Interviewer: What surface does this nanobody cover?

Designer: A mostly helical face of chorismate mutase from Hyphomicrobiales, plus an adjoining loop, where hydrophobic patches lie among charged side chains. Every structure and outcome here is a computational prediction, with no assay behind it.

Interviewer: The target sequence is: MIVNEVLALQQAIDQIDDQLIELLRRRFEHSRRIGVIKKSAAQPPVDPSRVQSQRDRFLRHCAESGLDPEMSKQLLLAITDRVIAERLAAAD

The starting nanobody is: QVQLQESGGGLVQAGGSLRLSCAASGSISDILFATWYRQAPGKQREWVATMFRIGLTQYASSVEGRFTLSRDNAKNTVYLQMNSLKPEDTAVYYCNLVTLDGDYWGQGTQVTVSS

Backbone model:
């Protein structure tokens, strides 16, 4: 009984992880499309005010969902650092 | 409480150089980015340059090649090296630090470039 419940939860986590990975892939796809648009319009690759609003929104939603604050900050940093790196490399 | 202290402004002849400093005091989380803005009398505030936490930078086209950002992480200080200054660079320069926990602005430092 307990072993079957653990296995079912593990499978649910695996499916959630697959969804998280797909969402990240789509998010970076949109980010790259924005980078192409900004390059063709001769605009700076990254908008600092947008980064600031994304931080506020992201961390607020994490807190409302009960996620650990330090984990939430590390997740935000991993995503935003990669977005910034990709956009500035593409602009060169 | 975090406070920003800008310094390094002043009067300089065209073609000269200045280095602005933006130092954060107090307890601070990792800086997401530091941005310099400037505002000339009667004009709207203008974005000048941004440095991101991973060390990458971007510049307004009007200053690219002449201005360079750098930082000293131990001092929580960002520098703006301004070379080949022009009268058009005359403005009050403001530093904006955005961290994981908050947003901070300096009081501004005057840069005046005489012809």
């Amino acid at each position: 009984m307990i072993v079957n419940e653990v296995l079912a939860l593990q499978q649910a986590i695996d499916q959630i992880d697959d969804q998280l990975i797909e969402l990240l892939r789509r998010r970076f796809e949109h980010s790259r499309r924005i980078g192409v648009i900004k390059k063709s319009a001769a605009q700076p690759p990254v908008d600092p005010s947008r980064v600031q609003s994304q931080r506020d929104r992201f961390l607020r939603h994490c807190a409302e969902s009960g996620l650990d604050p330090e984990m939430s900050k590390q997740l935000l940093l991993a995503i935003t650092d990669r977005v910034i790196a990709e956009r500035l490399a593409a602009a060169d | 409480q975090v406070q920003l202290q800008e310094s390094g402004g002043g009067l300089v002849q065209a073609g000269g150089s200045l280095r602005l400093s933006c130092a954060a005091s107090g307890s601070i989380s990792d800086i997401l980015f530091a941005t310099w803005y400037r505002q000339a009398p009667g004009k709207q505030r203008e974005w000048v340059a941004t440095m991101f936490r991973i060390g990458l930078t971007q510049y307004a086209s009007s200053v690219e090649g002449r201005f360079t950002l750098s930082r000293d992480n131990a001092k929580n200080t960002v520098y703006l090296q301004m070379n080949s200054l022009k009268p058009e660079d005359t403005a009050v320069y403001y530093c904006n630090l955005v961290t994981l926990d908050g947003d901070y602005w300096g009081q501004g430092t005057q840069v005046t470039v005489s012809s």

Numbering is sequential along each chain, without an antibody scheme. Each step makes substitutions in the baseline, the best binder so far.

The first combines F33W, L56I and L100D. F33 in CDR1 rests on target P48, V51 and Q52, and L56 in CDR2 on target L88. L100 in CDR3 grazes target R55, L59, K73, L76 and L77. Which way does predicted affinity move?

Designer: Downward, and no reliable binding pose emerges. Tryptophan may crowd its site, or aspartate may sit poorly among leucines, but the three effects can't be separated.

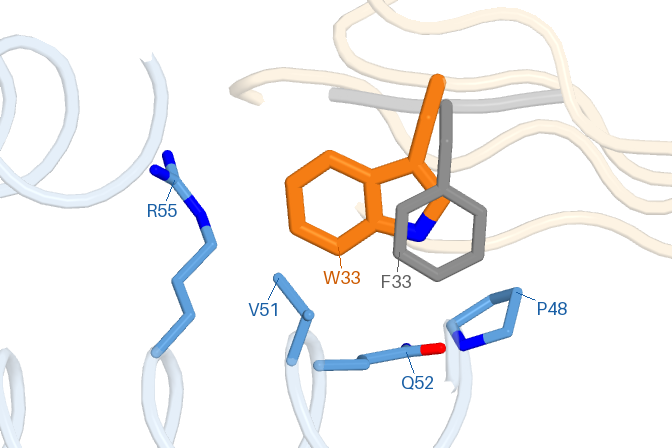
F33W near target P48, V51, Q52 and R55, with the old side chain gray, the new one orange and target residues blue. The close-ups each come from a single predicted structure, whose polar contacts are dashed; only those that persist from model to model count as bonds in the text.

Interviewer: Next come F52Y, I54Y and L100A. In CDR2, F52 lies against target V46 and I84, and I54 against target D81, I84 and A85, while L100 makes only glancing contacts. Good or bad for binding?

Designer: Bad, by prediction. Y52 adds target L88 and A100 rests on target K73, but Y54 only brushes target D81. Binder D103 also loses its hydrogen bond to target Q52, though binder N96 gains one. Lost hydrophobic packing may contribute, with no single culprit clear.

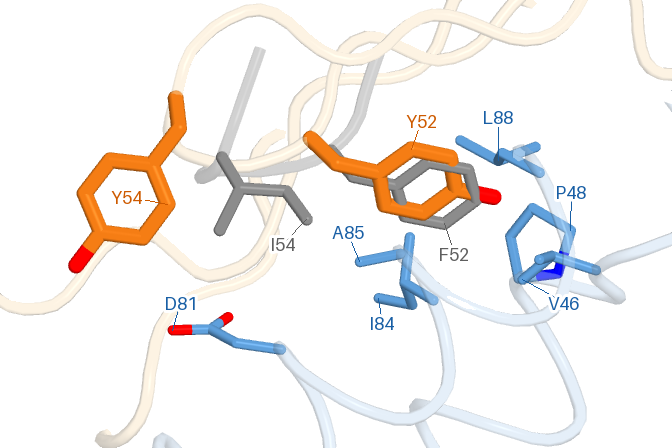
F52Y and I54Y with target V46, P48, D81, I84, A85 and L88.

Interviewer: R53 in CDR2 leans on target L77 and forms a salt bridge with target D81. If the binder carried R53V, would it bind more strongly?

Designer: No, it is predicted to weaken. Valine makes no lasting contact, presumably lacking both the reach and the positive charge that D81 calls for.

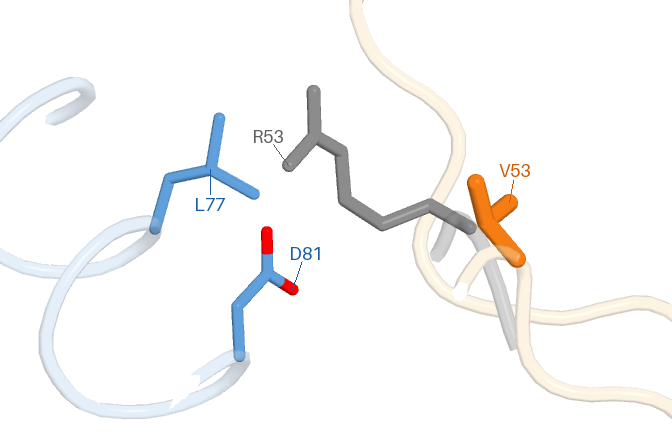
R53V with target L77 and D81.

Interviewer: V98 in CDR3 sits against target Q52. Does V98G weaken binding?

Designer: No, it strengthens predicted binding and becomes the baseline. Glycine only skims target R55, so direct contact doesn't explain the gain. Removing the side chain may let the loop settle better.

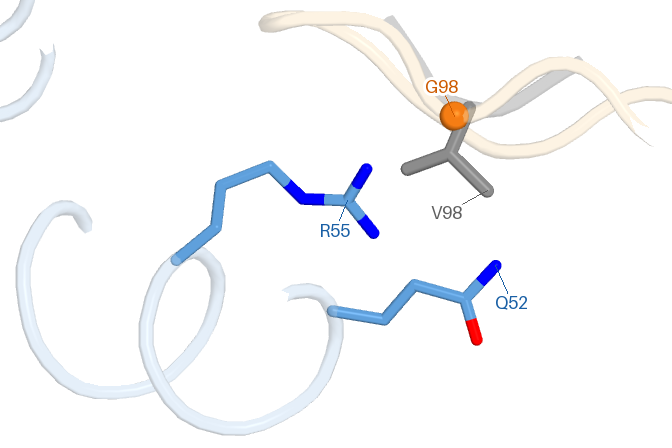
V98G with target Q52 and R55.

Interviewer: T57 in CDR2 just brushes target L88. Is T57F an improvement or a regression?

Designer: Neither; it is predicted to perform on par, so T57 stays. The ring also just brushes L88, suggesting that bulk here finds little to grip.

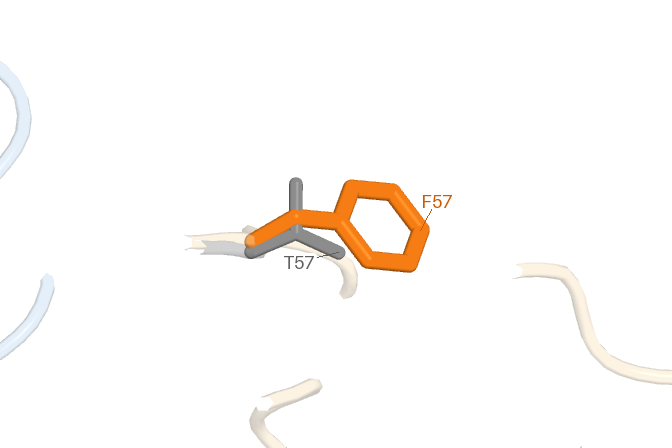
T57F, with no target residue close enough to draw.

Interviewer: Q58 in CDR2 lies against target V46 and hydrogen bonds to its backbone. What's the verdict on Q58R?

Designer: Strongly unfavorable in the prediction, with no dependable pose. A backbone hydrogen bond demands precise placement, which the longer, charged arginine probably can't reproduce.

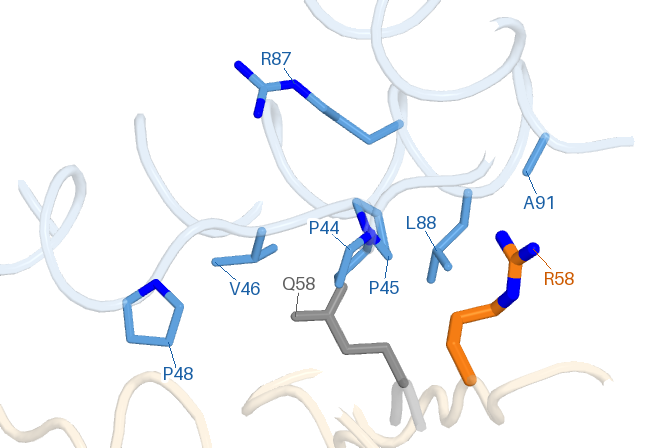
Q58R with target P44, P45, V46, P48, R87, L88 and A91.

Interviewer: Back to F33, which covers target P48, V51 and Q52. Which way does F33L shift affinity?

Designer: Sharply upward, by prediction, and L33 joins the baseline. It touches the same residues, so the contacts alone don't explain it. Leucine may fit this patch more comfortably than a rigid ring while staying hydrophobic.

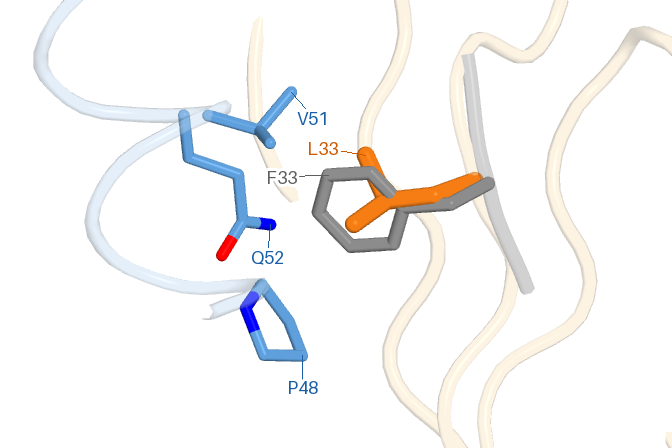
F33L with target P48, V51 and Q52.

Interviewer: S29 in CDR1 has no lasting contact with the target. Is S29A good or bad?

Designer: Neither, in the prediction, and the baseline stands. Alanine doesn't engage the target either, so the missing hydroxyl probably matters little.

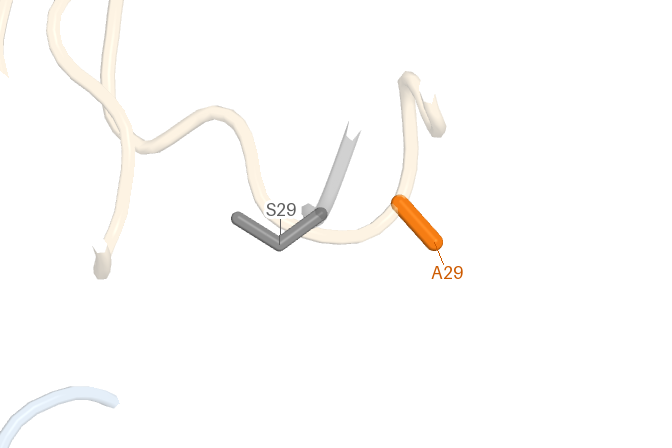
S29A, with the old binder laid onto the new pose and no target residue close enough to draw.

Interviewer: Now L32F, I54S and D103P. L32 in CDR1 rests on target R55, and I54 on target D81, I84 and A85. D103 in CDR3 hydrogen bonds to target Q52 and pairs with target R55, near the like-charged target D56. Would binding get stronger?

Designer: No, it is expected to weaken greatly. F32 adds target V51 and L77, but S54 loses touch and P103 keeps only packing on Q52. Binder N96 also loses its hydrogen bond to Q52. Those losses plausibly outweigh the gains, though no substitution is isolated.

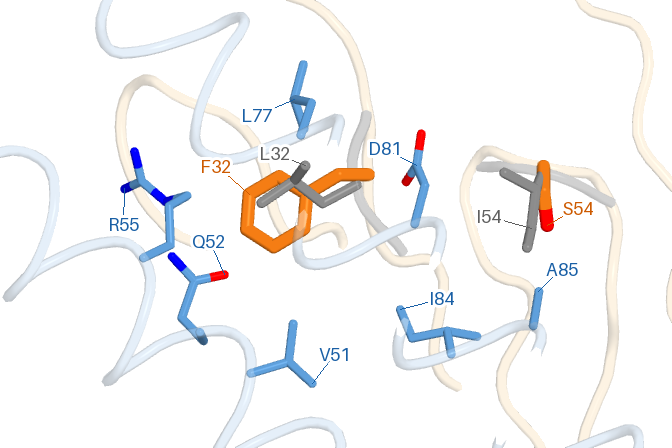
L32F and I54S with target V51, Q52, R55, L77, D81, I84 and A85.

Interviewer: D30 in CDR1 grazes target L77. Does D30W weaken binding?

Designer: Yes, the predicted drop is large. Tryptophan finds no stable contact. Binder L56 gains some packing, but binder L33, F52 and L100 lose target V51, L88 and L77 respectively. The bulky ring may shift how the whole nanobody sits.

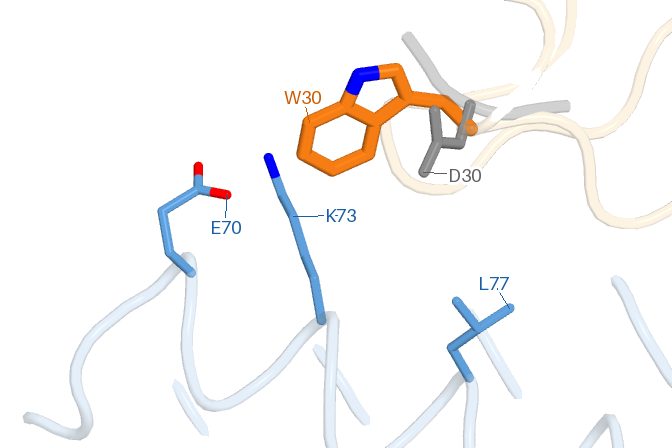
D30W with target E70, K73 and L77.

Interviewer: Take F52Y, R53T and D103N together. F52 now covers target V46, I84 and L88, while R53 and D103 form salt bridges with target D81 and R55. Improvement or regression?

Designer: A large predicted regression, without a trustworthy pose. Removing the binder's charge from both salt bridges is a plausible cause, though the tyrosine may contribute.

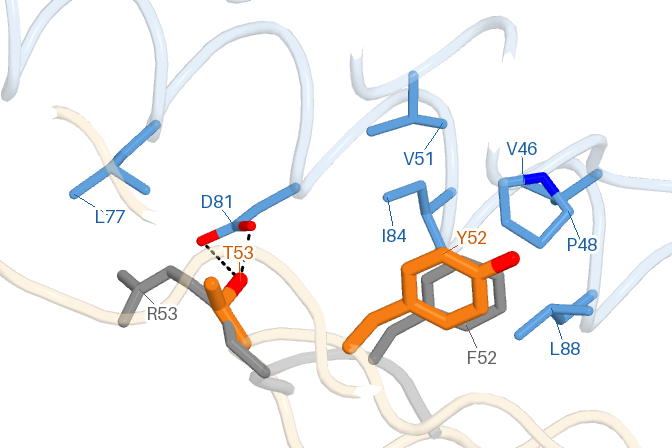
F52Y and R53T with target V46, P48, V51, L77, D81, I84 and L88.

Interviewer: In this baseline, L100 lies against target K73 and L77. What's the verdict on L100A alone?

Designer: Unfavorable: much weaker predicted binding. Alanine keeps K73 but loses L77. Other contacts rearrange, with binder L33 losing target V51 and framework W47 losing target P44. Leucine's hydrophobic reach seems to help seat the binder.

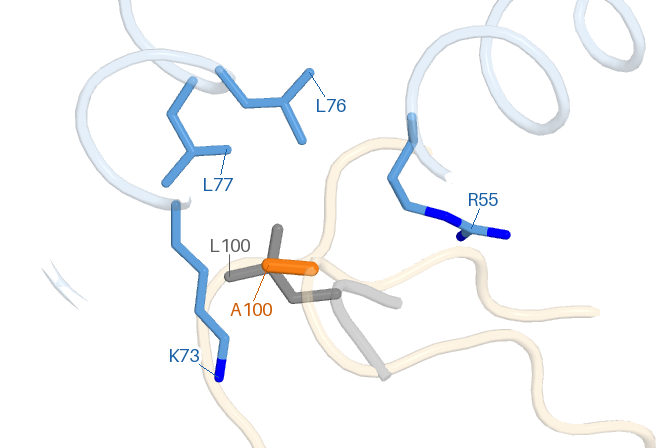
L100A with target R55, K73, L76 and L77.

Interviewer: Next are L33V, R53Q and D103G. L33 covers target P48, V51 and Q52, R53 pairs with target D81, and D103 engages target Q52 and R55. Where does affinity go?

Designer: Steeply downward, by prediction, and no convincing pose remains. Both charges are again removed, and valine may be too short for its patch, but the blame can't be divided.

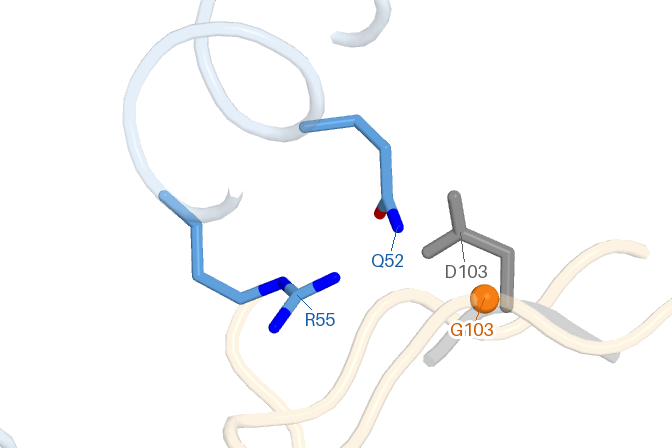
D103G with target Q52 and R55.

Interviewer: G98 lightly touches target Q52 and R55. Is the reversal, G98V, good or bad?

Designer: Bad for predicted binding. Valine regains its contact with Q52 and the backbone of binder G102 bonds to R55, but binder N96 loses its hydrogen bond to Q52. A side chain here may obstruct that neighboring interaction.

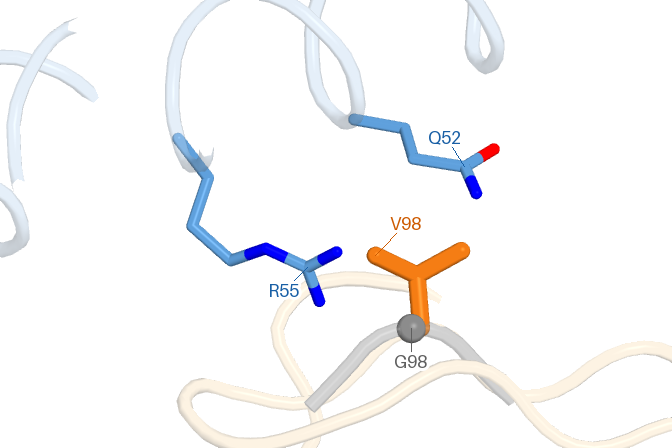
G98V with target Q52 and R55.

Interviewer: If that same lightly touching glycine changed through G98R, would binding get stronger?

Designer: No, it is predicted to be far weaker, with no reliable pose. Together with valine, this suggests a cramped spot, and arginine also brings positive charge toward target R55.

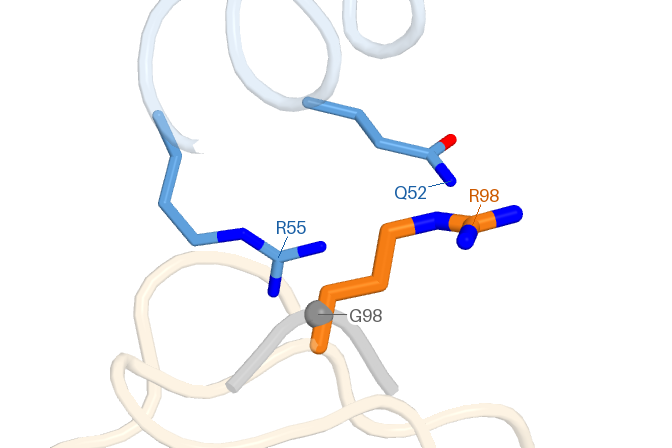
G98R with target Q52 and R55.

Interviewer: D103 has its hydrogen bond to target Q52 and salt bridge with target R55, but lies near target D56. Does D103Q weaken binding?

Designer: Yes, in the prediction. Glutamine keeps the Q52 bond and removes the like-charge pairing, and the backbone of binder G102 bonds to R55. The lost salt bridge is apparently worth more than those gains.

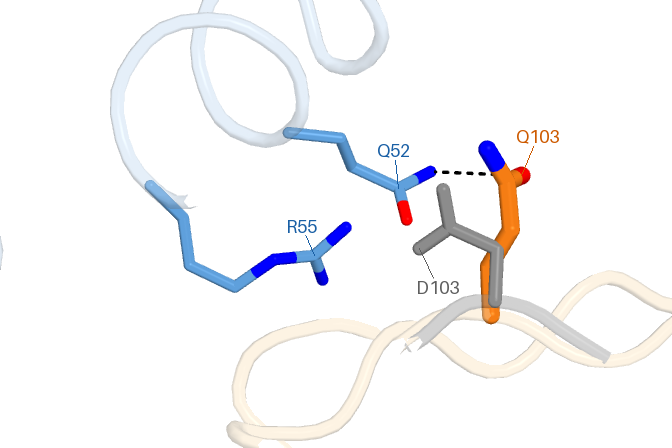
D103Q with target Q52 and R55.

Interviewer: T50 in CDR2 rests on target P48. Is T50N an improvement or a regression?

Designer: A predicted regression. Asparagine still touches P48, but binder L33 loses target V51. Threonine's compact shape and methyl group may suit proline's nonpolar ring better than an amide does.

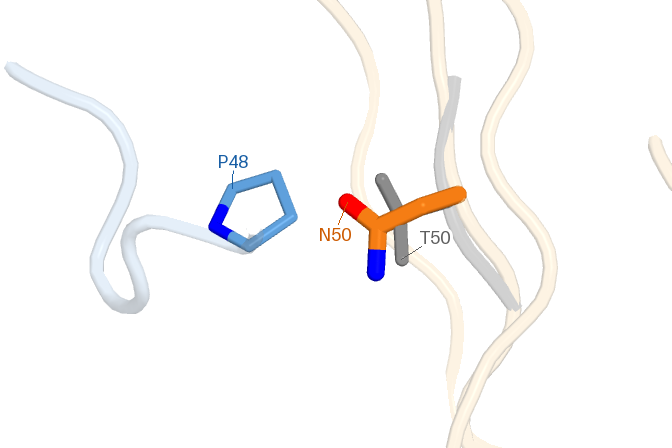
T50N with target P48.

Interviewer: Now L32M, I54Y and G55D. L32 rests on target R55, and I54 on target D81, I84 and A85, while G55 in CDR2 has no lasting contact. What's the verdict?

Designer: Favorable: stronger predicted binding, and all three enter the baseline. M32 keeps R55 and adds target L76 and L77, Y54 keeps only D81, and binder D55 stays out of contact. Flexible methionine reaching two leucines is a plausible explanation, but none of the three can be credited separately.

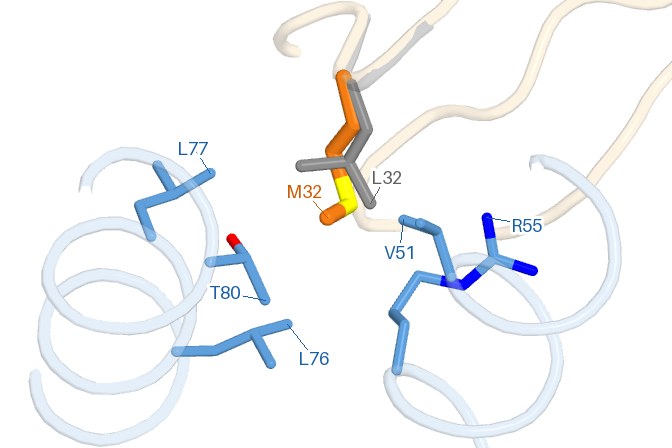
L32M with target V51, R55, L76, L77 and T80.

Interviewer: Which design comes out best overall?

Designer: That one, carrying L32M, F33L, I54Y, G55D and V98G. It has a confidently modelled interface and much stronger predicted binding than the start.

Its sequence is: QVQLQESGGGLVQAGGSLRLSCAASGSISDIMLATWYRQAPGKQREWVATMFRYDLTQYASSVEGRFTLSRDNAKNTVYLQMNSLKPEDTAVYYCNLGTLDGDYWGQGTQVTVSS

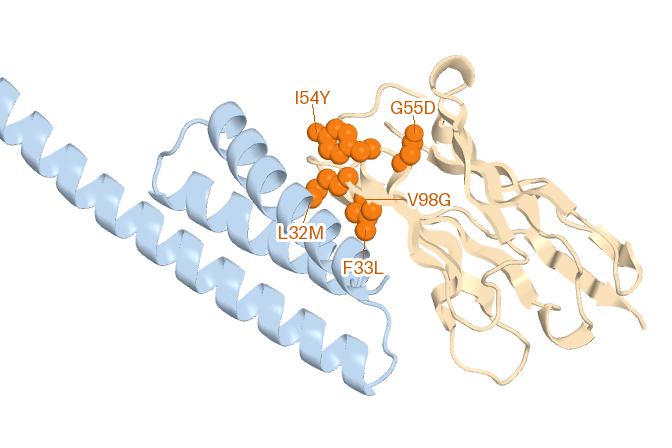
The final complex, with the target pale blue, the binder pale orange and side chains that differ from the start as orange spheres.

Interviewer: What does this target want from a binder?

Designer: The predictions favor well-fitted hydrophobic side chains: binder L33 over target P48 and V51, binder L100 on target K73 and L77, and compact binder T50 against target P48. Binder F52 and M32 extend that packing, though neither is varied alone.

They also favor specific polar partners: positive binder R53 for target D81, negative binder D103 for target R55, and the amide of binder Q58 for the backbone of target V46. Binder D101 pairs with target K73 but goes untested. Glycine is preferred at binder position 98, probably leaving room around target Q52.

They disfavor removing the charge at binder positions 53 or 103, shortening L100, arginine at 58, side chains at 98 and tryptophan at 30. The substitutions tried at peripheral binder positions 29 and 57 make little predicted difference.